An arginine on a target helix, flanked by a proline and a glycine, is the most distinctive residue of this site on a bacterial ABM domain-containing protein. The binder was a 79-residue helical minibinder. All structures and binding effects here were model predictions, and experiments might show otherwise.

Target: MSVRVTLNCQVKPDQFQTLLPFLEDNLPNVRGFKGNMQVKVLFDEKNNEMFLDEEWLTLESHQAYLNFIEQNGILEELGSFLLAPPTIKYFDKVEI

Starting binder: SREENKKIILSIVREFFKKKGVSRAQEKYEEYLKDDKNFSELERDFVKLKNTASAKQLVENYSERFLYLLEEEEKKASQ

Folding the sequences together gives this model.
Amino acid sequence: MSVRVTLNCQVKPDQFQTLLPFLEDNLPNVRGFKGNMQVKVLFDEKNNEMFLDEEWLTLESHQAYLNFIEQNGILEELGSFLLAPPTIKYFDKVEI
Amino acid sequence: SREENKKIILSIVREFFKKKGVSRAQEKYEEYLKDDKNFSELERDFVKLKNTASAKQLVENYSERFLYLLEEEEKKASQ
Repeated sequence: MSVRVTLNCQVKPDQFQTLLPFLEDNLPNVRGFKGNMQVKVLFDEKNNEMFLDEEWLTLESHQAYLNFIEQNGILEELGSFLLAPPTIKYFDKVEI
Repeated sequence: SREENKKIILSIVREFFKKKGVSRAQEKYEEYLKDDKNFSELERDFVKLKNTASAKQLVENYSERFLYLLEEEEKKASQ
């Protein structure tokens, strides 16, 4: 069963437009990392909040991805656009 | 070129589904990719990753997602 992963990101004032090129360059890397099934980017302009809605084959595949971007500096670069570290949560699908 | 990209992408797709042994799913995914919009979404990311190991993994990830969703749909239909 796949895992739903959410990242809530509080973007620095006026930084979303400079964040967009970073996302455009990086999203193919996410989608090309073993175990990624989907990533979508949503933005709440009113609250300046970006929401990354992701699906991964396994928890372990997402954890491997996080380690990879921590080691190669991508996580730090993402953090430079944010007021605080992303809030990361993991969910299982409920059959209803 | 788009034709060259298409040949490479379809080769990876076919290898993925052959390895899994699910020829019906392969046929459905290849039909899905005949839609220019669906293919273009995959190709756009593929081009950004071209000449890296991640490009092959990207196509395999897209194929795996399709297989997963198809199996979920068939599972619900059999209930």

The binder's third helix and the following loop lay against target P28 and R31, while its fourth helix ran from target G32 past a loop to the strand residue M37. Each mutant was made from the baseline, the best design up to that point.

## Mutant 1: D45P+L49D

Binder D45 formed a salt bridge with target R31, and both D45 and L49 rested on target P28. Seemingly, this mutant's predicted affinity was far lower than the baseline's. It could not be placed reliably on the target. Proline in a helix and charge at a hydrophobic contact were both plausible culprits.

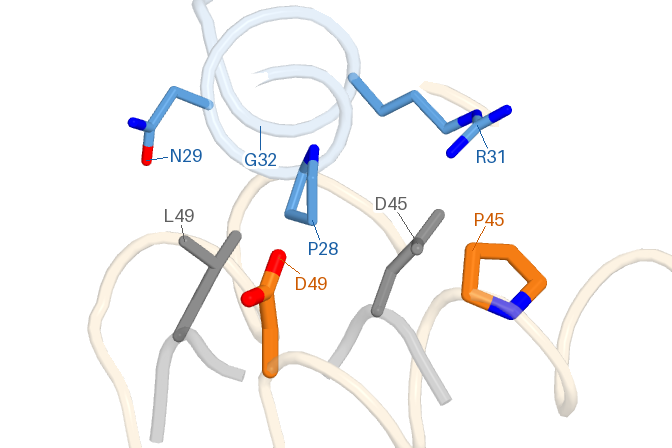
D45P+L49D near target P28, N29, R31 and G32, with old side chains gray, new ones orange and target residues blue. Each close-up shows one of several predicted models, with close polar atoms joined by dashes; the text counts only contacts that most of the models share.

## Mutant 2: L58A+E64N

Binder L58 lay against target R31 and G32, and E64 against target L57. It seemed that this pair was unfavorable to predicted binding. Both replacements only grazed the target. Shorter side chains probably left gaps, though neither mutation could be blamed individually.

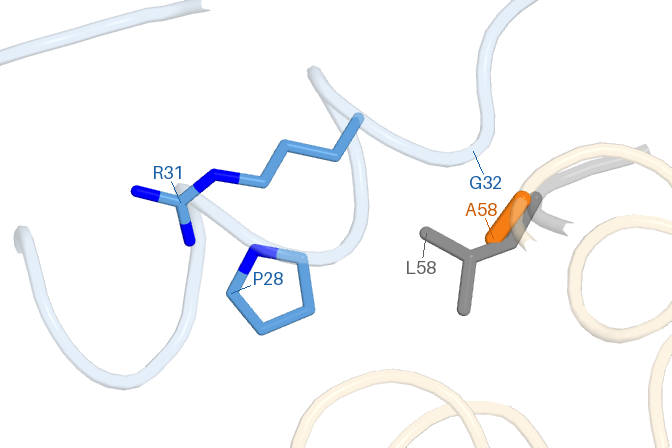
L58A near target P28, R31 and G32.

## Mutant 3: L49A

This time binder L49, the loop residue against target P28, changed alone. The modelled interaction suffered greatly, and no dependable binding mode emerged. Since alanine adds no charge, the likely cause was losing leucine's nonpolar reach toward the proline ring.

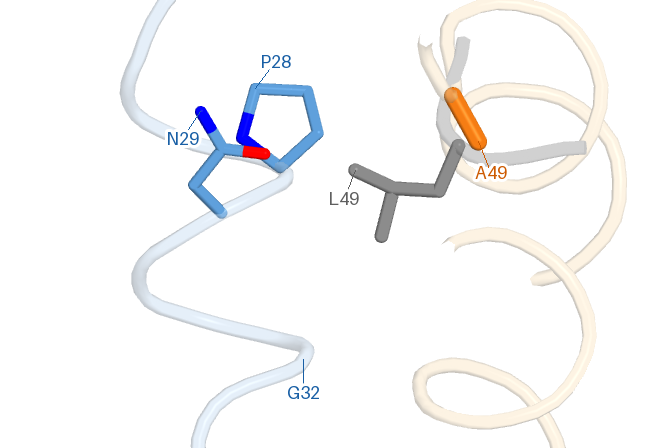
L49A near target P28, N29 and G32.

## Mutant 4: L58F+E72F

Binder L58 covered target R31 and G32, while E72 sat near the similarly charged target E95. Predicted affinity appeared far lower than the baseline's. The complex was too uncertain to interpret, so any benefit from removing the repulsion could not be seen.

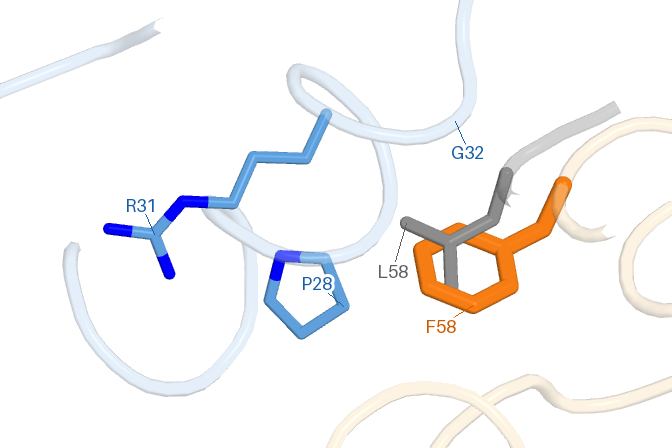
L58F near target P28, R31 and G32.

## Mutant 5: Q57M

Binder Q57 leaned on target G32 and K34. The mutation seemed inconsequential for predicted binding. Methionine only brushed G32, suggesting that glutamine's contacts had contributed little.

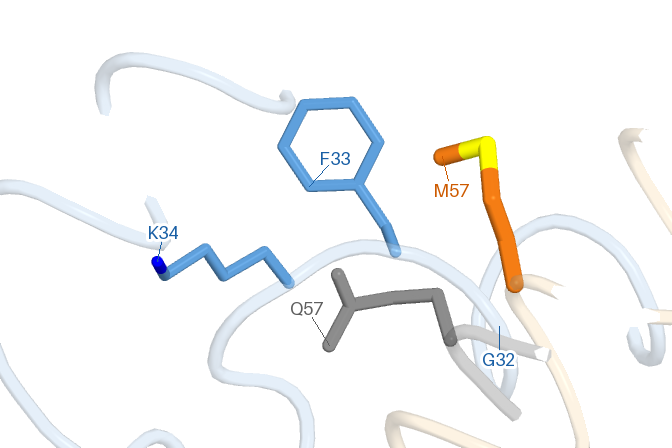
Q57M near target G32, F33 and K34.

## Mutant 6: Y62R

Binder Y62, on the fourth helix, scarcely reached target R31. The modelled interaction benefited greatly, and Y62R entered the baseline. R62 lay against R31 and hydrogen-bonded to the backbone of target R31 and M37, while binder N61 gained contact with target K34. An arginine beside another arginine may look unpromising, but its long side chain carries several hydrogen-bond donors, which probably suited the exposed backbone carbonyls here.

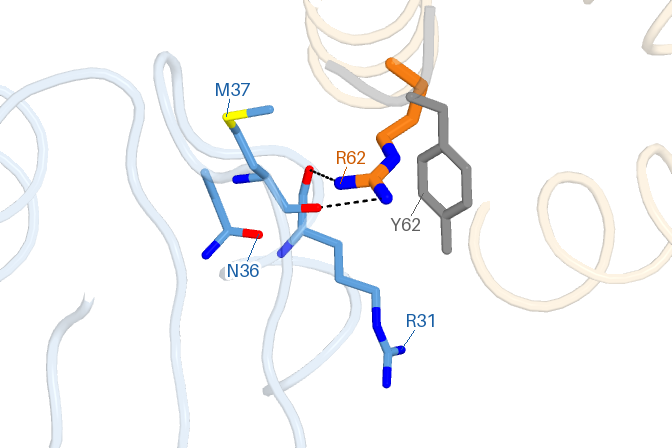
Y62R near target R31, N36 and M37.

## Mutant 7: L58F+N61R

Binder L58 touched target R31 and G32, and N61 hydrogen-bonded to the backbone of target R31, F33, G35 and N36. Seemingly, predicted affinity was lower than the baseline's. R61 still touched target G32 and K34 but lost those hydrogen bonds, and F58 left G32. Asparagine's compact amide may fit this loop better than arginine, although L58F could also have contributed.

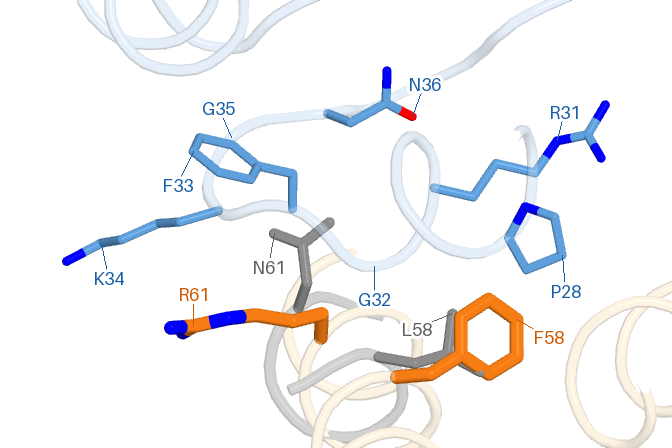
L58F+N61R near target P28 and the stretch from R31 to N36.

## Mutant 8: Y68S

Binder Y68 hydrogen-bonded to the backbone of target S2 and rested on target M37 and L57. It seemed that Y68S made little difference to predicted binding. Serine made no lasting contact, while binder Q57 and N61 gained some. The ring was apparently dispensable, despite how well connected it looked.

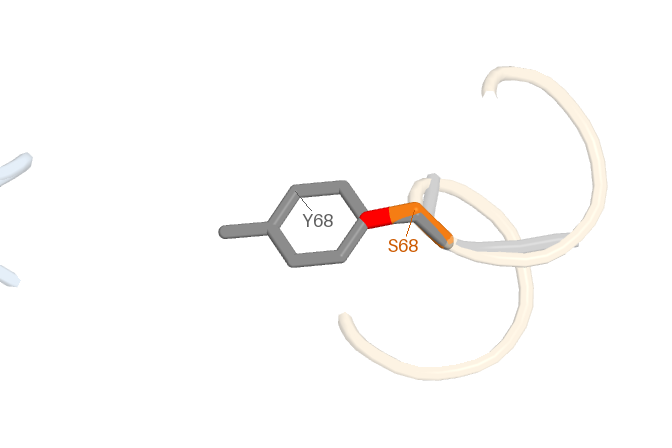
Y68S, with the old binder laid onto the new pose and no target residue close enough to draw.

## Mutant 9: S54N

Binder S54 just skimmed target N29. The modelled interaction was essentially unaffected. Asparagine touched N29 just as lightly, as might be expected at the rim of an interface.

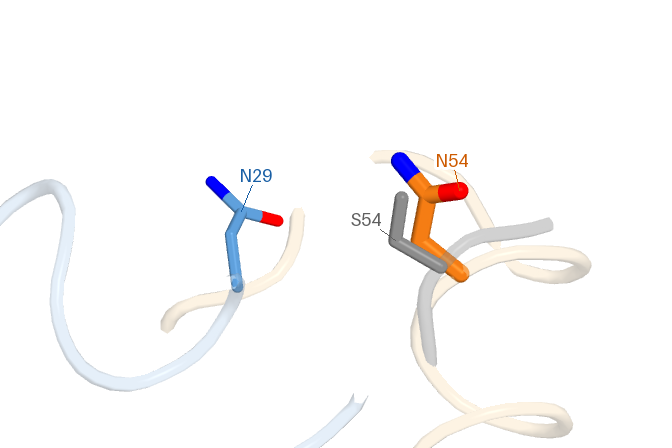
S54N near target N29.

## Mutant 10: D45E

Binder D45 touched target P28 and paired with target R31. The mutant's predicted affinity appeared lower than the baseline's. E45 kept the salt bridge but left P28, and binder K48 came near the positive charge of R31. The extra methylene may have shifted the helix, so preserving charge did not preserve fit.

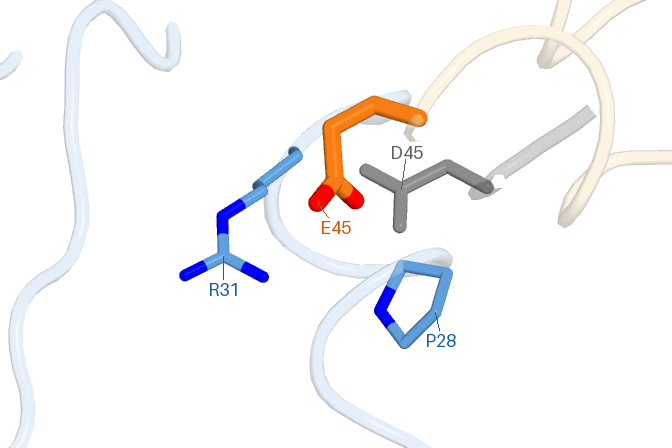
D45E near target P28 and R31.

## Mutant 11: S54L+E64Y

Binder S54 grazed target N29, and E64 by now formed a salt bridge with target K34. Together, these mutations seemed unfavorable to predicted binding. L54 made only glancing contacts, Y64 rested on target L57 without the salt bridge, and binder N61 lost part of its hold on the loop. Those losses offered a plausible explanation, but the mutations were not tested separately.

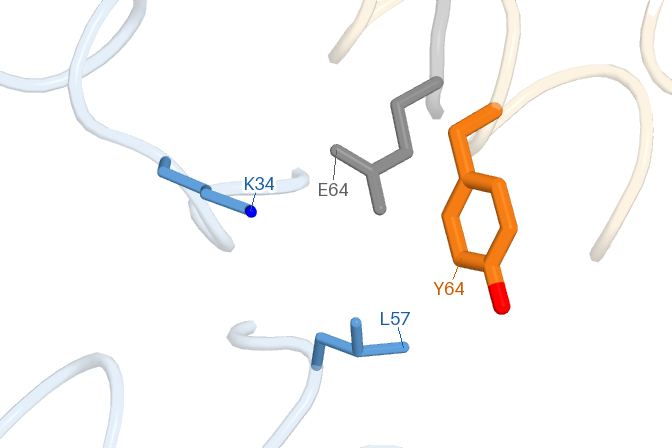
E64Y near target K34 and L57.

## Mutant 12: Q57T

In this baseline, binder Q57 hardly touched target G32. The modelled interaction suffered, even though T57 settled against target G32, F33 and K34. The contacts gave no clear explanation. Threonine is branched near the backbone and suits a helix less well than glutamine or the tolerated methionine, which may have mattered.

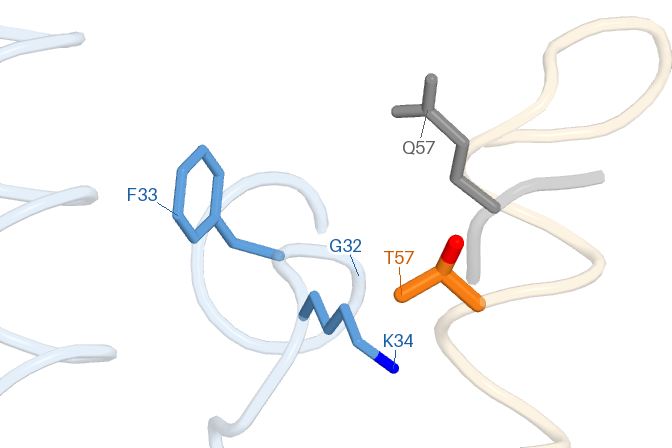
Q57T near target G32, F33 and K34.

## Mutant 13: R65Y

Binder R65 lay on target M37 and hydrogen-bonded to its backbone. Seemingly, predicted affinity fell below the baseline's. Y65 still touched M37 but made no hydrogen bond, and binder L69 lost contact with M37. The rigid ring may have fitted poorly here and disturbed its neighbor.

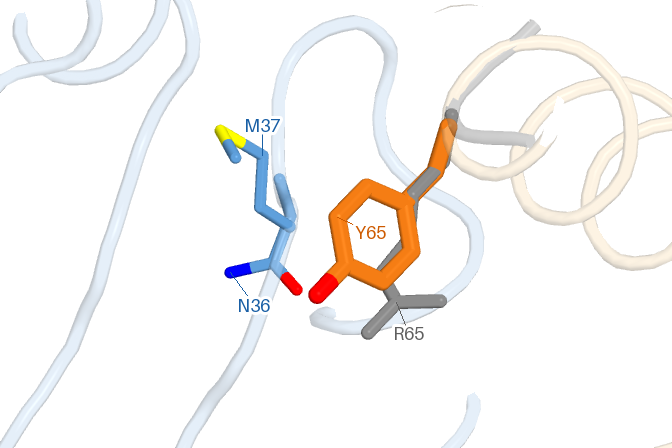
R65Y near target N36 and M37.

## Mutant 14: L49N

Binder L49 still rested on target P28. It seemed that asparagine here was unfavorable to predicted binding. N49 kept contact with P28, but a polar amide is a poor partner for a proline ring. Together with the larger loss from L49A, this suggested that both size and hydrophobicity mattered.

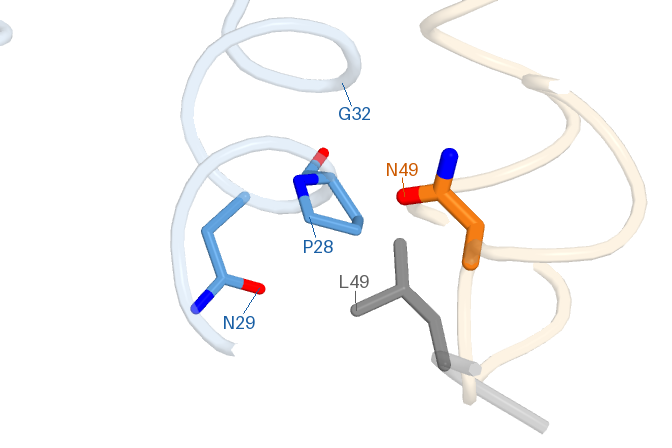
L49N near target P28, N29 and G32.

## Mutant 15: L69R

Binder L69 sat against target M37. The modelled interaction benefited, and L69R joined Y62R in the baseline. R69 formed a salt bridge with target E55, although binder N61 lost some loop contacts. Reaching a polar partner that leucine could not use probably outweighed that cost.

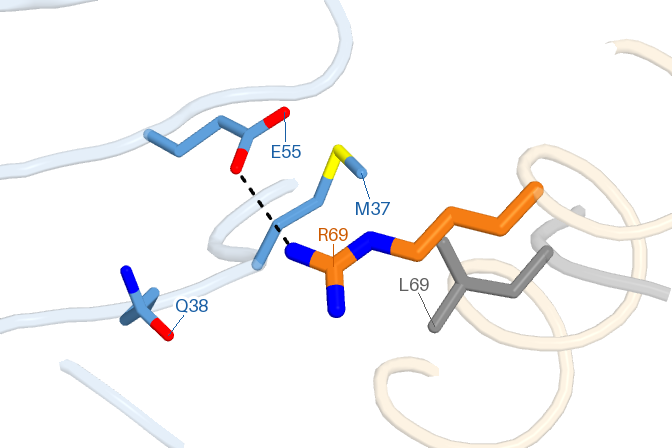
L69R near target M37, Q38 and E55.

## Mutant 16: K76R

Binder K76, near the end of the fourth helix, had no persistent target contact. Predicted affinity appeared about the same as the baseline's, so K76 stayed. R76 did form a salt bridge with target E95, but an exposed ion pair competes with water and may add little.

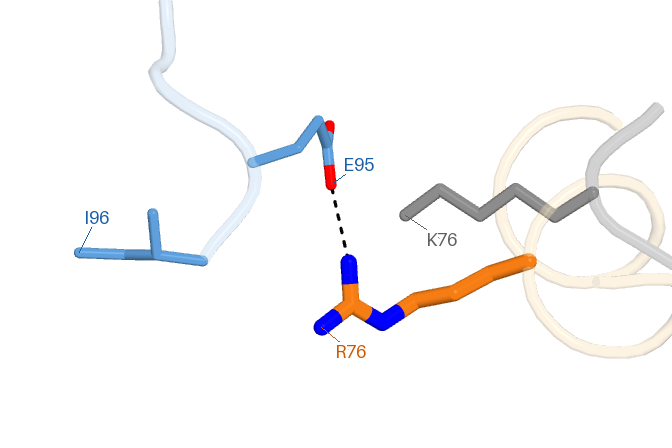
K76R near target E95 and I96.

## Mutant 17: A55Q+R65I

Binder A55 made no regular target contact, while R65 touched target M37 and hydrogen-bonded to its backbone. This pair seemed favorable to predicted binding, and both mutations were kept. Q55 likewise stayed off the target. I65 nestled against target N36, M37 and L57, and binder N61 recovered its loop contacts. A compact aliphatic side chain may fit this patch better than arginine or tyrosine, but a contribution from A55Q could not be excluded.

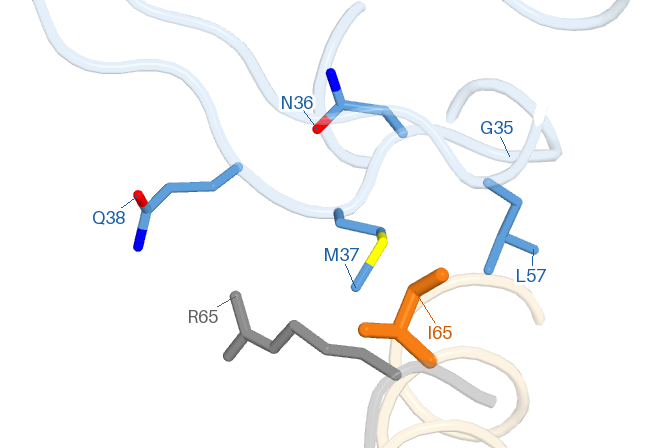
R65I near target G35, N36, M37, Q38 and L57.

## What the target wants

The best design carried A55Q+Y62R+R65I+L69R and was predicted, with a confidently modelled interface, to bind far better than the starting binder.

Final binder: SREENKKIILSIVREFFKKKGVSRAQEKYEEYLKDDKNFSELERDFVKLKNTASQKQLVENRSEIFLYRLEEEEKKASQ

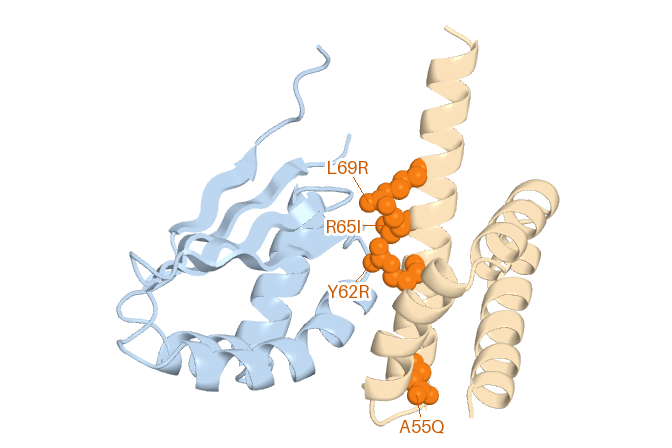
The final complex, with the target pale blue, the binder pale orange and side chains that differ from the start as orange spheres.

The predictions favored a binder that combined snug nonpolar contacts with hydrogen bonds to the target's backbone. Around target P28, R31 and G32, they favored binder L49 for hydrophobic cover and D45 for a short salt bridge. Binder L58 also looked worth keeping, though it was only changed in pairs.

Along target R31 to M37, the interface relied on backbone hydrogen bonds from binder N61 and R62, with Y62R giving the largest predicted gain. Binder E64 paired with target K34, and I65 covered target M37 and L57. Binder R69 ended up bonded to the M37 backbone rather than target E55, so its value may lie in being a long, adaptable donor.

Binder positions 54, 68 and 76 tolerated the single changes tried. The predictions argued against small or polar residues at binder position 49, a longer acid at 45, threonine at 57 and tyrosine at 65, and more tentatively against added bulk at 58 and 61 or loss of the acid at 64.